# Ranking minibinder variants against 8-oxo-dGTP diphosphatase

The target is 8-oxo-dGTP diphosphatase from Bacillales.

Target sequence: MQRVTNCILKHQNHILLLQKPSKGWYAMPGGKMEQGENIKESVIREFKEETGLYLMEPKLRGVFTMVKKEQYSLEKEWMMYTFFCDCFEGELLEQSKEGKLKWIPVEEVSNLPTAPSDKFIHQHLLHRQAILYGTFEYGADYQLTDYRFN

Starting minibinder sequence: GPTINDAIIFTQQDIAKQEKIVKEKKEKHKGNKTKHNKAEDAANEQELRELQAILAKAQALAAQGGTPADLDEILSLLFLVAIKYLFGLKV

In silico complex, binder last:
């Protein structure tokens, strides 16, 4: 089972996103959890590696089961743990190996090209402090085919 | 149920889709080789190379009989490529 952590960092009515060169989509900085880490350790490490910024007290805001359905009824799943943070230290990298770092005004986020599930995640993280529990299902062509929240 | 040969077919389909993307993007960027466009082309080509490596592995495993564990391994590799490139995650 793959485990992934990521974070919205909000500062001065902007959020920090990474524009990936593949497909041009914007993503919350994050990555694969390493052996022996807890999810908070993982998101702090991944965020610093990708952005140069150290998250101060990131808060868990989302726990998601991500499902990718392959052809012939085959499926794979991963867990994604999404954090919110509004306090950081350090200097933003001028370039990231993973793509181009950009501060995006909060009011423009809904118009960005992103993974379809990120639309729901951004909406929740920017407006709510409770933890959202969800399942997102993607089809063989990487379209979001179903979702449910609790 | 599904076999290693089905996984070969899945991988070939993904390669065909990715080959189309690589070709179309390189043509669109012809005459406009910005730093961003070069990075996009390189990333698309890297995804294609990763899929081609998965195909080669699946074919080798199939030639050796292809077990259910081999099928699961190939599907897991395809899944990691999807996570990396769909969600932009470092893996």

All structures and binding changes here are computed, not measured, and each outcome reflects how a structure prediction model scores that variant's interface.

Round 1. The binder mutation Leu89Arg, in the loop after helix 3, is inferior by the score to the starting design. It trades a hydrophobic side chain for a long, positively charged one. Neither design is placed reliably on the target, so contacts cannot explain the result. The start remains the baseline.

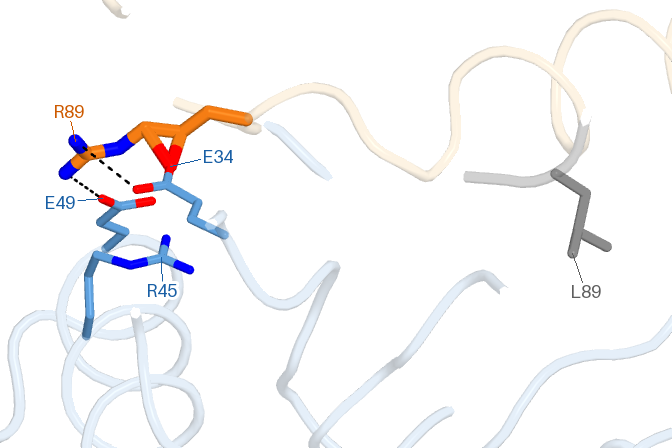
Leu89Arg is shown with the old binder laid onto the new pose, the old side chain in gray, the new one in orange and target residues Glu34, Arg45 and Glu49 in blue. Here and below, any dashes link polar atoms that lie close in one sampled model; a bond that most other predictions lack is treated as absent in the text.

Round 2. Phe87Arg, in the binder's helix 3, is expected to hurt binding. An aromatic ring gives way to a charged group that is costly to bury, but the pose is uncertain both before and after, so no specific cause can be assigned. Phe87 stays.

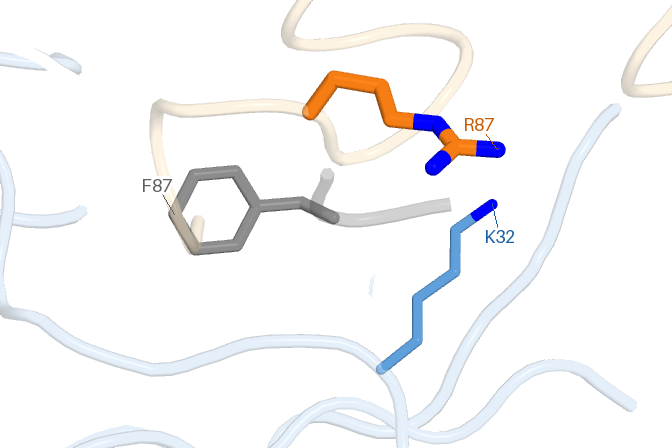
Phe87Arg is shown near target Lys32, with the old binder laid onto the new pose.

Round 3. In the binder's helix 2, Ala43Met gives a variant that is inferior by the score. Methionine is longer and more flexible than alanine, though without a dependable pose for either design we cannot tell whether space is the problem. The baseline is unchanged.

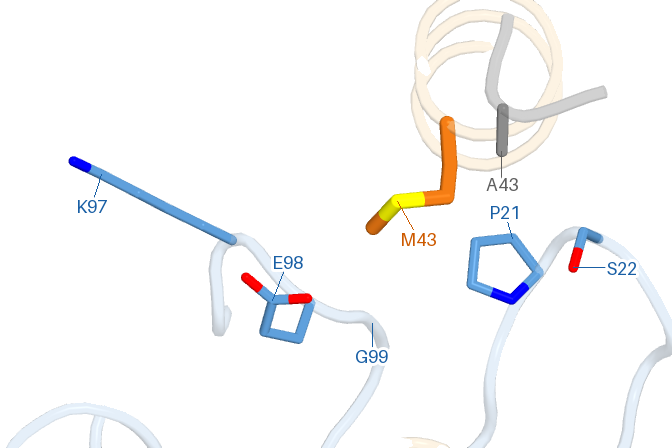
Ala43Met is shown with target residues Pro21, Ser22, Lys97, Glu98 and Gly99.

Round 4. Leu86Phe, in helix 3, is expected to help. The binder now takes a well-defined position, with Phe86 resting against target Lys23, Trp25, Tyr138 and Tyr142. A broad, flat ring plausibly suits this largely aromatic pocket better than a branched leucine does. This variant becomes the baseline.

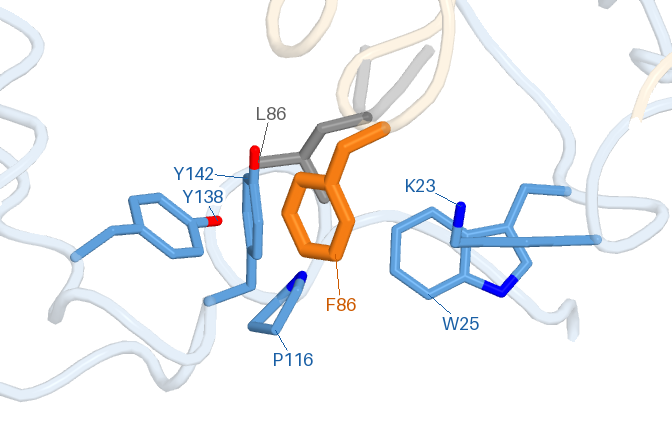
Leu86Phe is shown among target residues Lys23, Trp25, Pro116, Tyr138 and Tyr142.

Round 5. Leu80Tyr and Phe86Leu, both in helix 3, are together inferior by the score. In the baseline, binder Leu80 touches target Gln2 and Phe86 occupies the aromatic pocket; after the mutations, the pose is uncertain again. Losing the ring at position 86 is a likely contributor, given round 4, but the tyrosine's share is unclear. Neither mutation is kept.

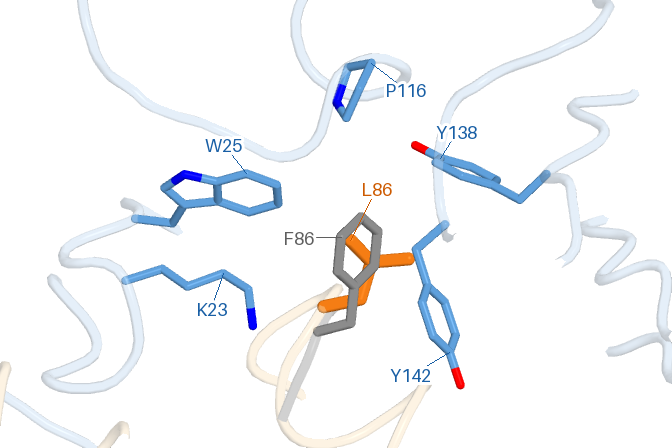
Phe86Leu is shown with target residues Lys23, Trp25, Pro116, Tyr138 and Tyr142.

Round 6. His36Asp in helix 2 and Ser76Asp in helix 3 make a variant that is superior by the score. Binder His36 has no consistent partner, whereas Asp36 forms a salt bridge with target Lys100. At binder position 76, serine's hydrogen bond to target Lys76 becomes a salt bridge. Pairing acids with these lysines probably accounts for the gain, although we cannot divide the credit between them. Both mutations join Phe86 in the baseline.

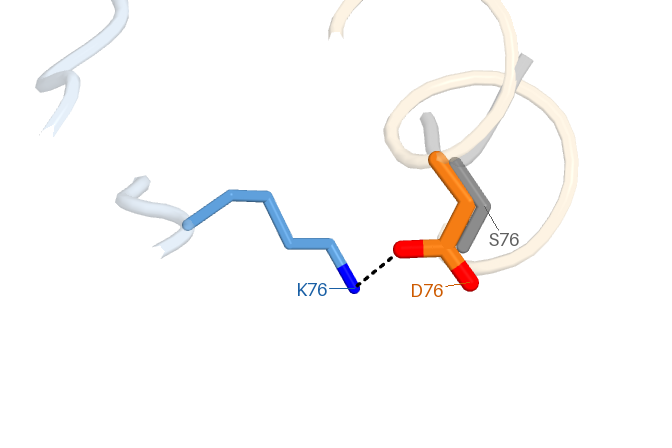
The binder's Ser76Asp is shown beside target Lys76.

Round 7. Phe79Leu, in helix 3, is expected to help greatly. Binder Phe79 lies against target Lys68, Lys76, Glu77 and Trp78, while the smaller leucine keeps only Lys76 and Trp78. Elsewhere, binder Phe10 gains contact with target Glu70, and binder Leu71 with target Leu74. This suggests that removing bulk lets helices 1 and 3 settle better against the target. The gain comes even though binder Lys90 loses its salt bridge to target Glu46, and binder Asp14 ends up near the like charge of Glu70. Leu79 is carried forward.

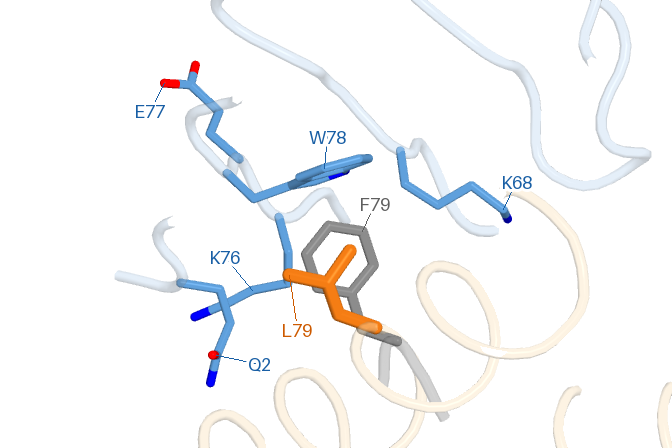
Phe79Leu is shown with target residues Gln2, Lys68, Lys76, Glu77 and Trp78.

Round 8. Made alone on the new baseline, Phe86Leu is inferior by the score. Leucine still reaches target Trp25, Tyr138 and Tyr142, but the contact with Pro116 and the backbone hydrogen bond to Trp25 disappear. Binder Leu89 also loses target Trp78, while binder Leu79 picks up target Lys68. As in round 4, the ring appears to fill this pocket more completely, and Phe86 is retained.

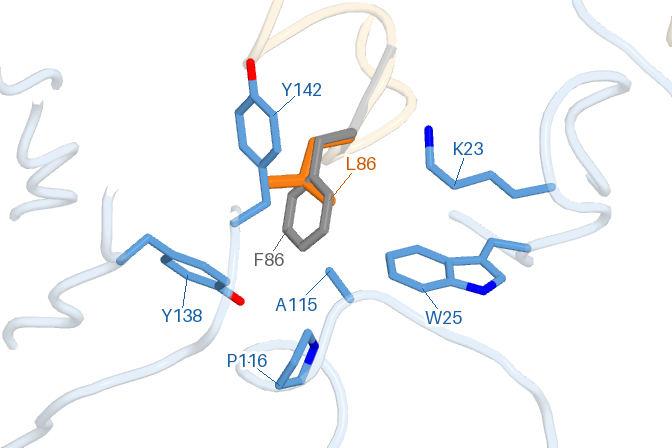
Phe86Leu is shown among target residues Lys23, Trp25, Ala115, Pro116, Tyr138 and Tyr142.

Round 9. Combining Gln13His in helix 1 with Leu75Tyr in helix 3 is expected to hurt badly. Binder Gln13 hydrogen-bonds to target Gln71, but histidine finds no lasting contact. Tyr75 meets target Leu74 and Lys76, as leucine does, yet binder Asp6 parts from target Tyr72 and binder Leu71 from target Leu74. The lost hydrogen bond, the added bulk or both could be responsible. The baseline stands.

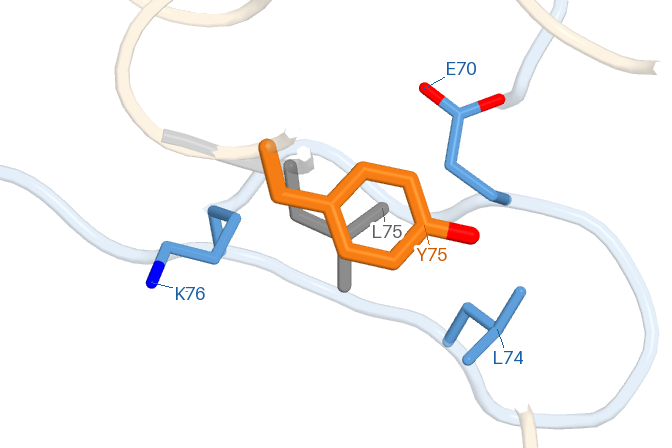
Leu75Tyr is shown with target residues Glu70, Leu74 and Lys76.

Round 10. The helix 1 mutation Phe10Tyr is inferior by the score. Phenylalanine nestles against target Glu70, Gln71, Tyr72 and Leu74, whereas tyrosine only grazes Gln71 and Tyr72. Binder Val91 also loses contact with target Lys32. The added hydroxyl needs room and a polar partner, and may keep the ring from seating here. Phe10 stays.

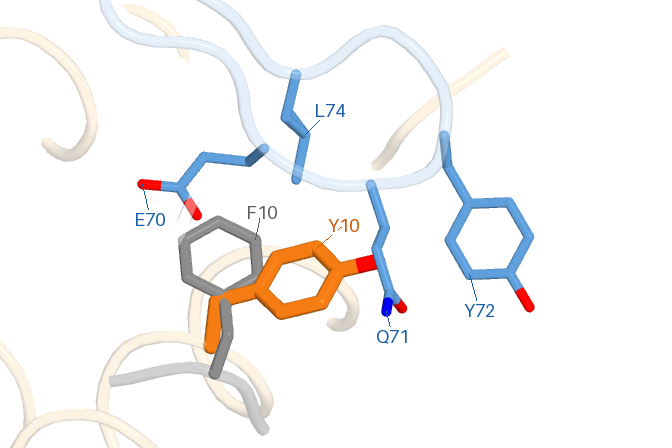
Phe10Tyr is shown with target residues Glu70, Gln71, Tyr72 and Leu74.

Round 11. Asn44Thr, in helix 2, leaves the score essentially level. Threonine makes fuller contact with target Ser22, which asparagine only brushes, while binder Phe86 loses its backbone hydrogen bond to target Trp25. These changes may cancel, or each may matter little. The mutation is not adopted.

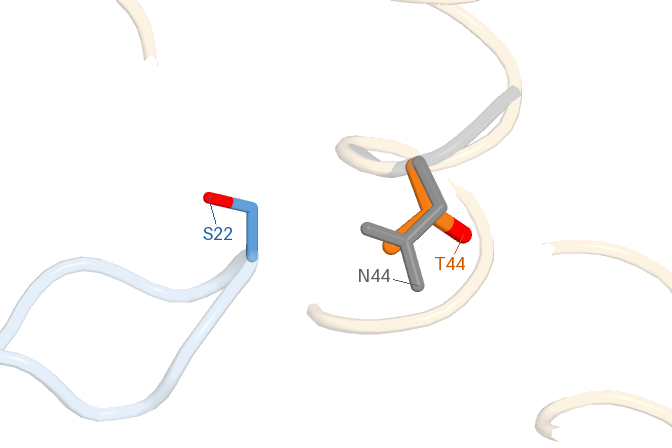
Asn44Thr is shown beside target Ser22.

Round 12. With Asp76Leu and Tyr85Phe in helix 3, the binder is far inferior by the score. Leu76 touches target Gln2 but cannot form aspartate's salt bridge with target Lys76. Binder Asp72 loses its bridge to that lysine too, and binder Leu71 and Ile83 lose target Leu74 and Gln2, respectively. Position 85 keeps its backbone hydrogen bond to target Lys23. The contacts point toward the lost charge pairing, though removal of the tyrosine hydroxyl may also contribute. Both mutations are dropped.

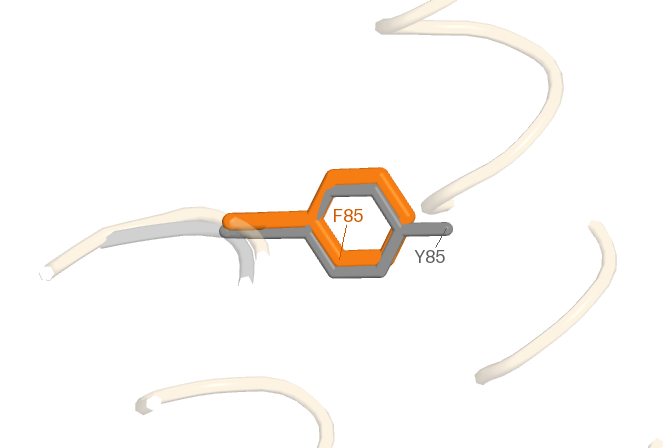
Tyr85Phe is shown with no target residue close enough to be drawn.

Round 13. Pro2Leu, in the binder's opening loop, is expected to hurt. Either residue touches target Leu74, but with leucine, binder Asp6 loses target Tyr72 and binder Phe10 loses target Glu70. Binder Asp14 no longer sits near the like charge of Glu70, which apparently does not compensate. Proline's rigidity may help position helix 1, and the baseline keeps it.

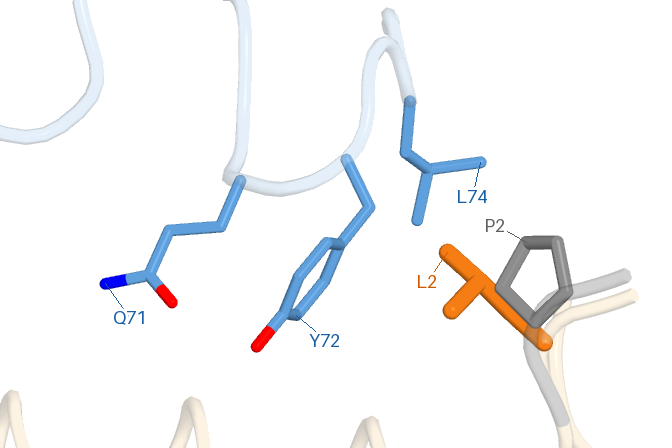
Pro2Leu is shown with target residues Gln71, Tyr72 and Leu74.

Round 14. Asn44Arg, in helix 2, is expected to make little difference. Arginine replaces a glancing contact by lying against target Ser22 and hydrogen-bonding to its backbone. Meanwhile, binder Phe86 loses its hydrogen bond to target Trp25 and its contact with Pro116, and binder Val91 loses target Lys32. A new local bond need not improve the interface as a whole. Asn44 remains.

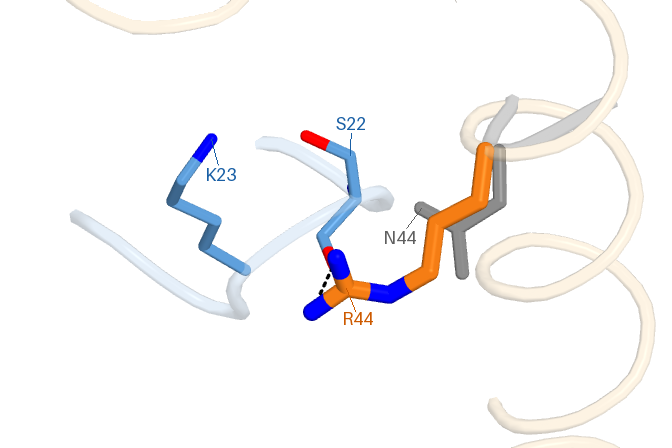
Asn44Arg is shown with target residues Ser22 and Lys23.

Round 15. The helix 2 pair Lys35Thr and Glu40Gln scores about the same as the baseline. Position 35 gives up a faint contact with target Gln95. Gln40 keeps glutamate's contact with target Pro21 and adds Ser22, including a hydrogen bond to its backbone, while the bond from binder Phe86 to target Trp25 is lost. Extra contact with Ser22 again brings no net gain, and neither mutation is kept.

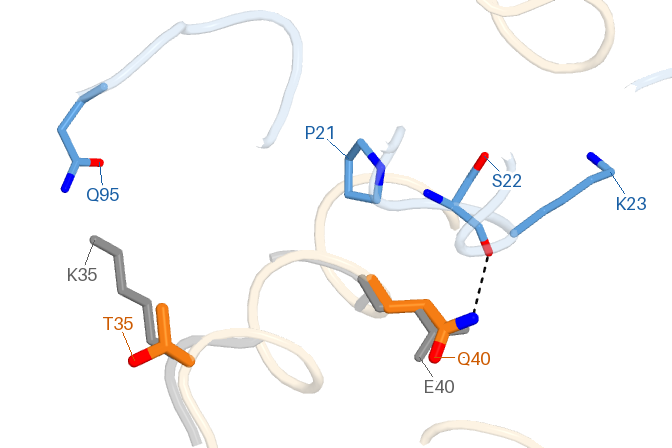
Glu40Gln and Lys35Thr are shown with target residues Pro21, Ser22, Lys23 and Gln95.

Round 16. Asp6Asn in helix 1 and Asp72Asn in helix 3 are together roughly neutral by the score. Position 6 still touches target Tyr72, and position 72 exchanges its salt bridge with target Lys76 for a hydrogen bond. The charge there may be dispensable because binder Asp76 remains available to pair with the same lysine. The baseline is unchanged.

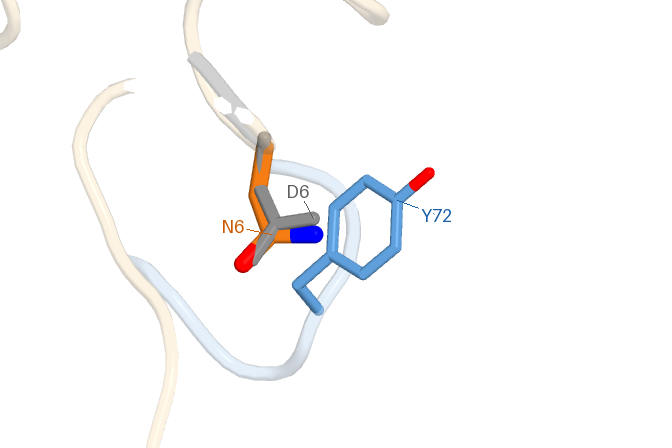
Asp6Asn is shown beside target Tyr72.

The best design overall is the baseline from round 7, carrying His36Asp, Ser76Asp, Phe79Leu and Leu86Phe. It is far superior to the start by the score, and its interface is predicted with confidence.

Final minibinder sequence: GPTINDAIIFTQQDIAKQEKIVKEKKEKHKGNKTKDNKAEDAANEQELRELQAILAKAQALAAQGGTPADLDEILDLLLLVAIKYFFGLKV

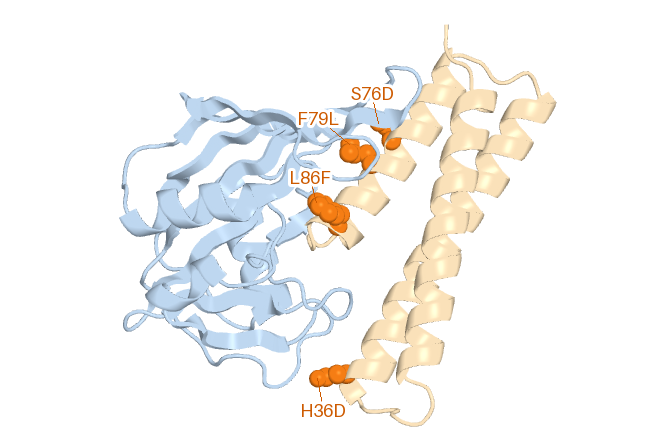
The whole final complex is shown with the target in pale blue, the binder in pale orange and the side chains that differ from the start as orange spheres.

Against this target, the predictions favor an interface carried by the binder's helix 3, with side chains sized to each site. Position 86 prefers phenylalanine to leucine in the pocket formed by target Trp25, Pro116, Tyr138 and Tyr142. Position 79 strongly prefers the reverse, leucine over phenylalanine, beside target Lys76 and Trp78. Binder Phe87 and Leu89 extend the hydrophobic contact around Trp78 in the final model; arginine is disfavored at both, as is methionine at position 43, although these were tried only on the uncertain starting pose.

Around that core, the predictions favor aspartates at binder positions 36 and 76, introduced as a pair and facing target Lys100 and Lys76. They also favor keeping binder Pro2 and Phe10 against the target stretch from Glu70 to Leu74, and avoiding leucine and tyrosine, respectively, in their place. The combinations most to avoid are Gln13His with Leu75Tyr and Asp76Leu with Tyr85Phe. Binder positions 6, 35, 40, 44 and 72 tolerate the polar replacements tried, with no predicted gain in binding.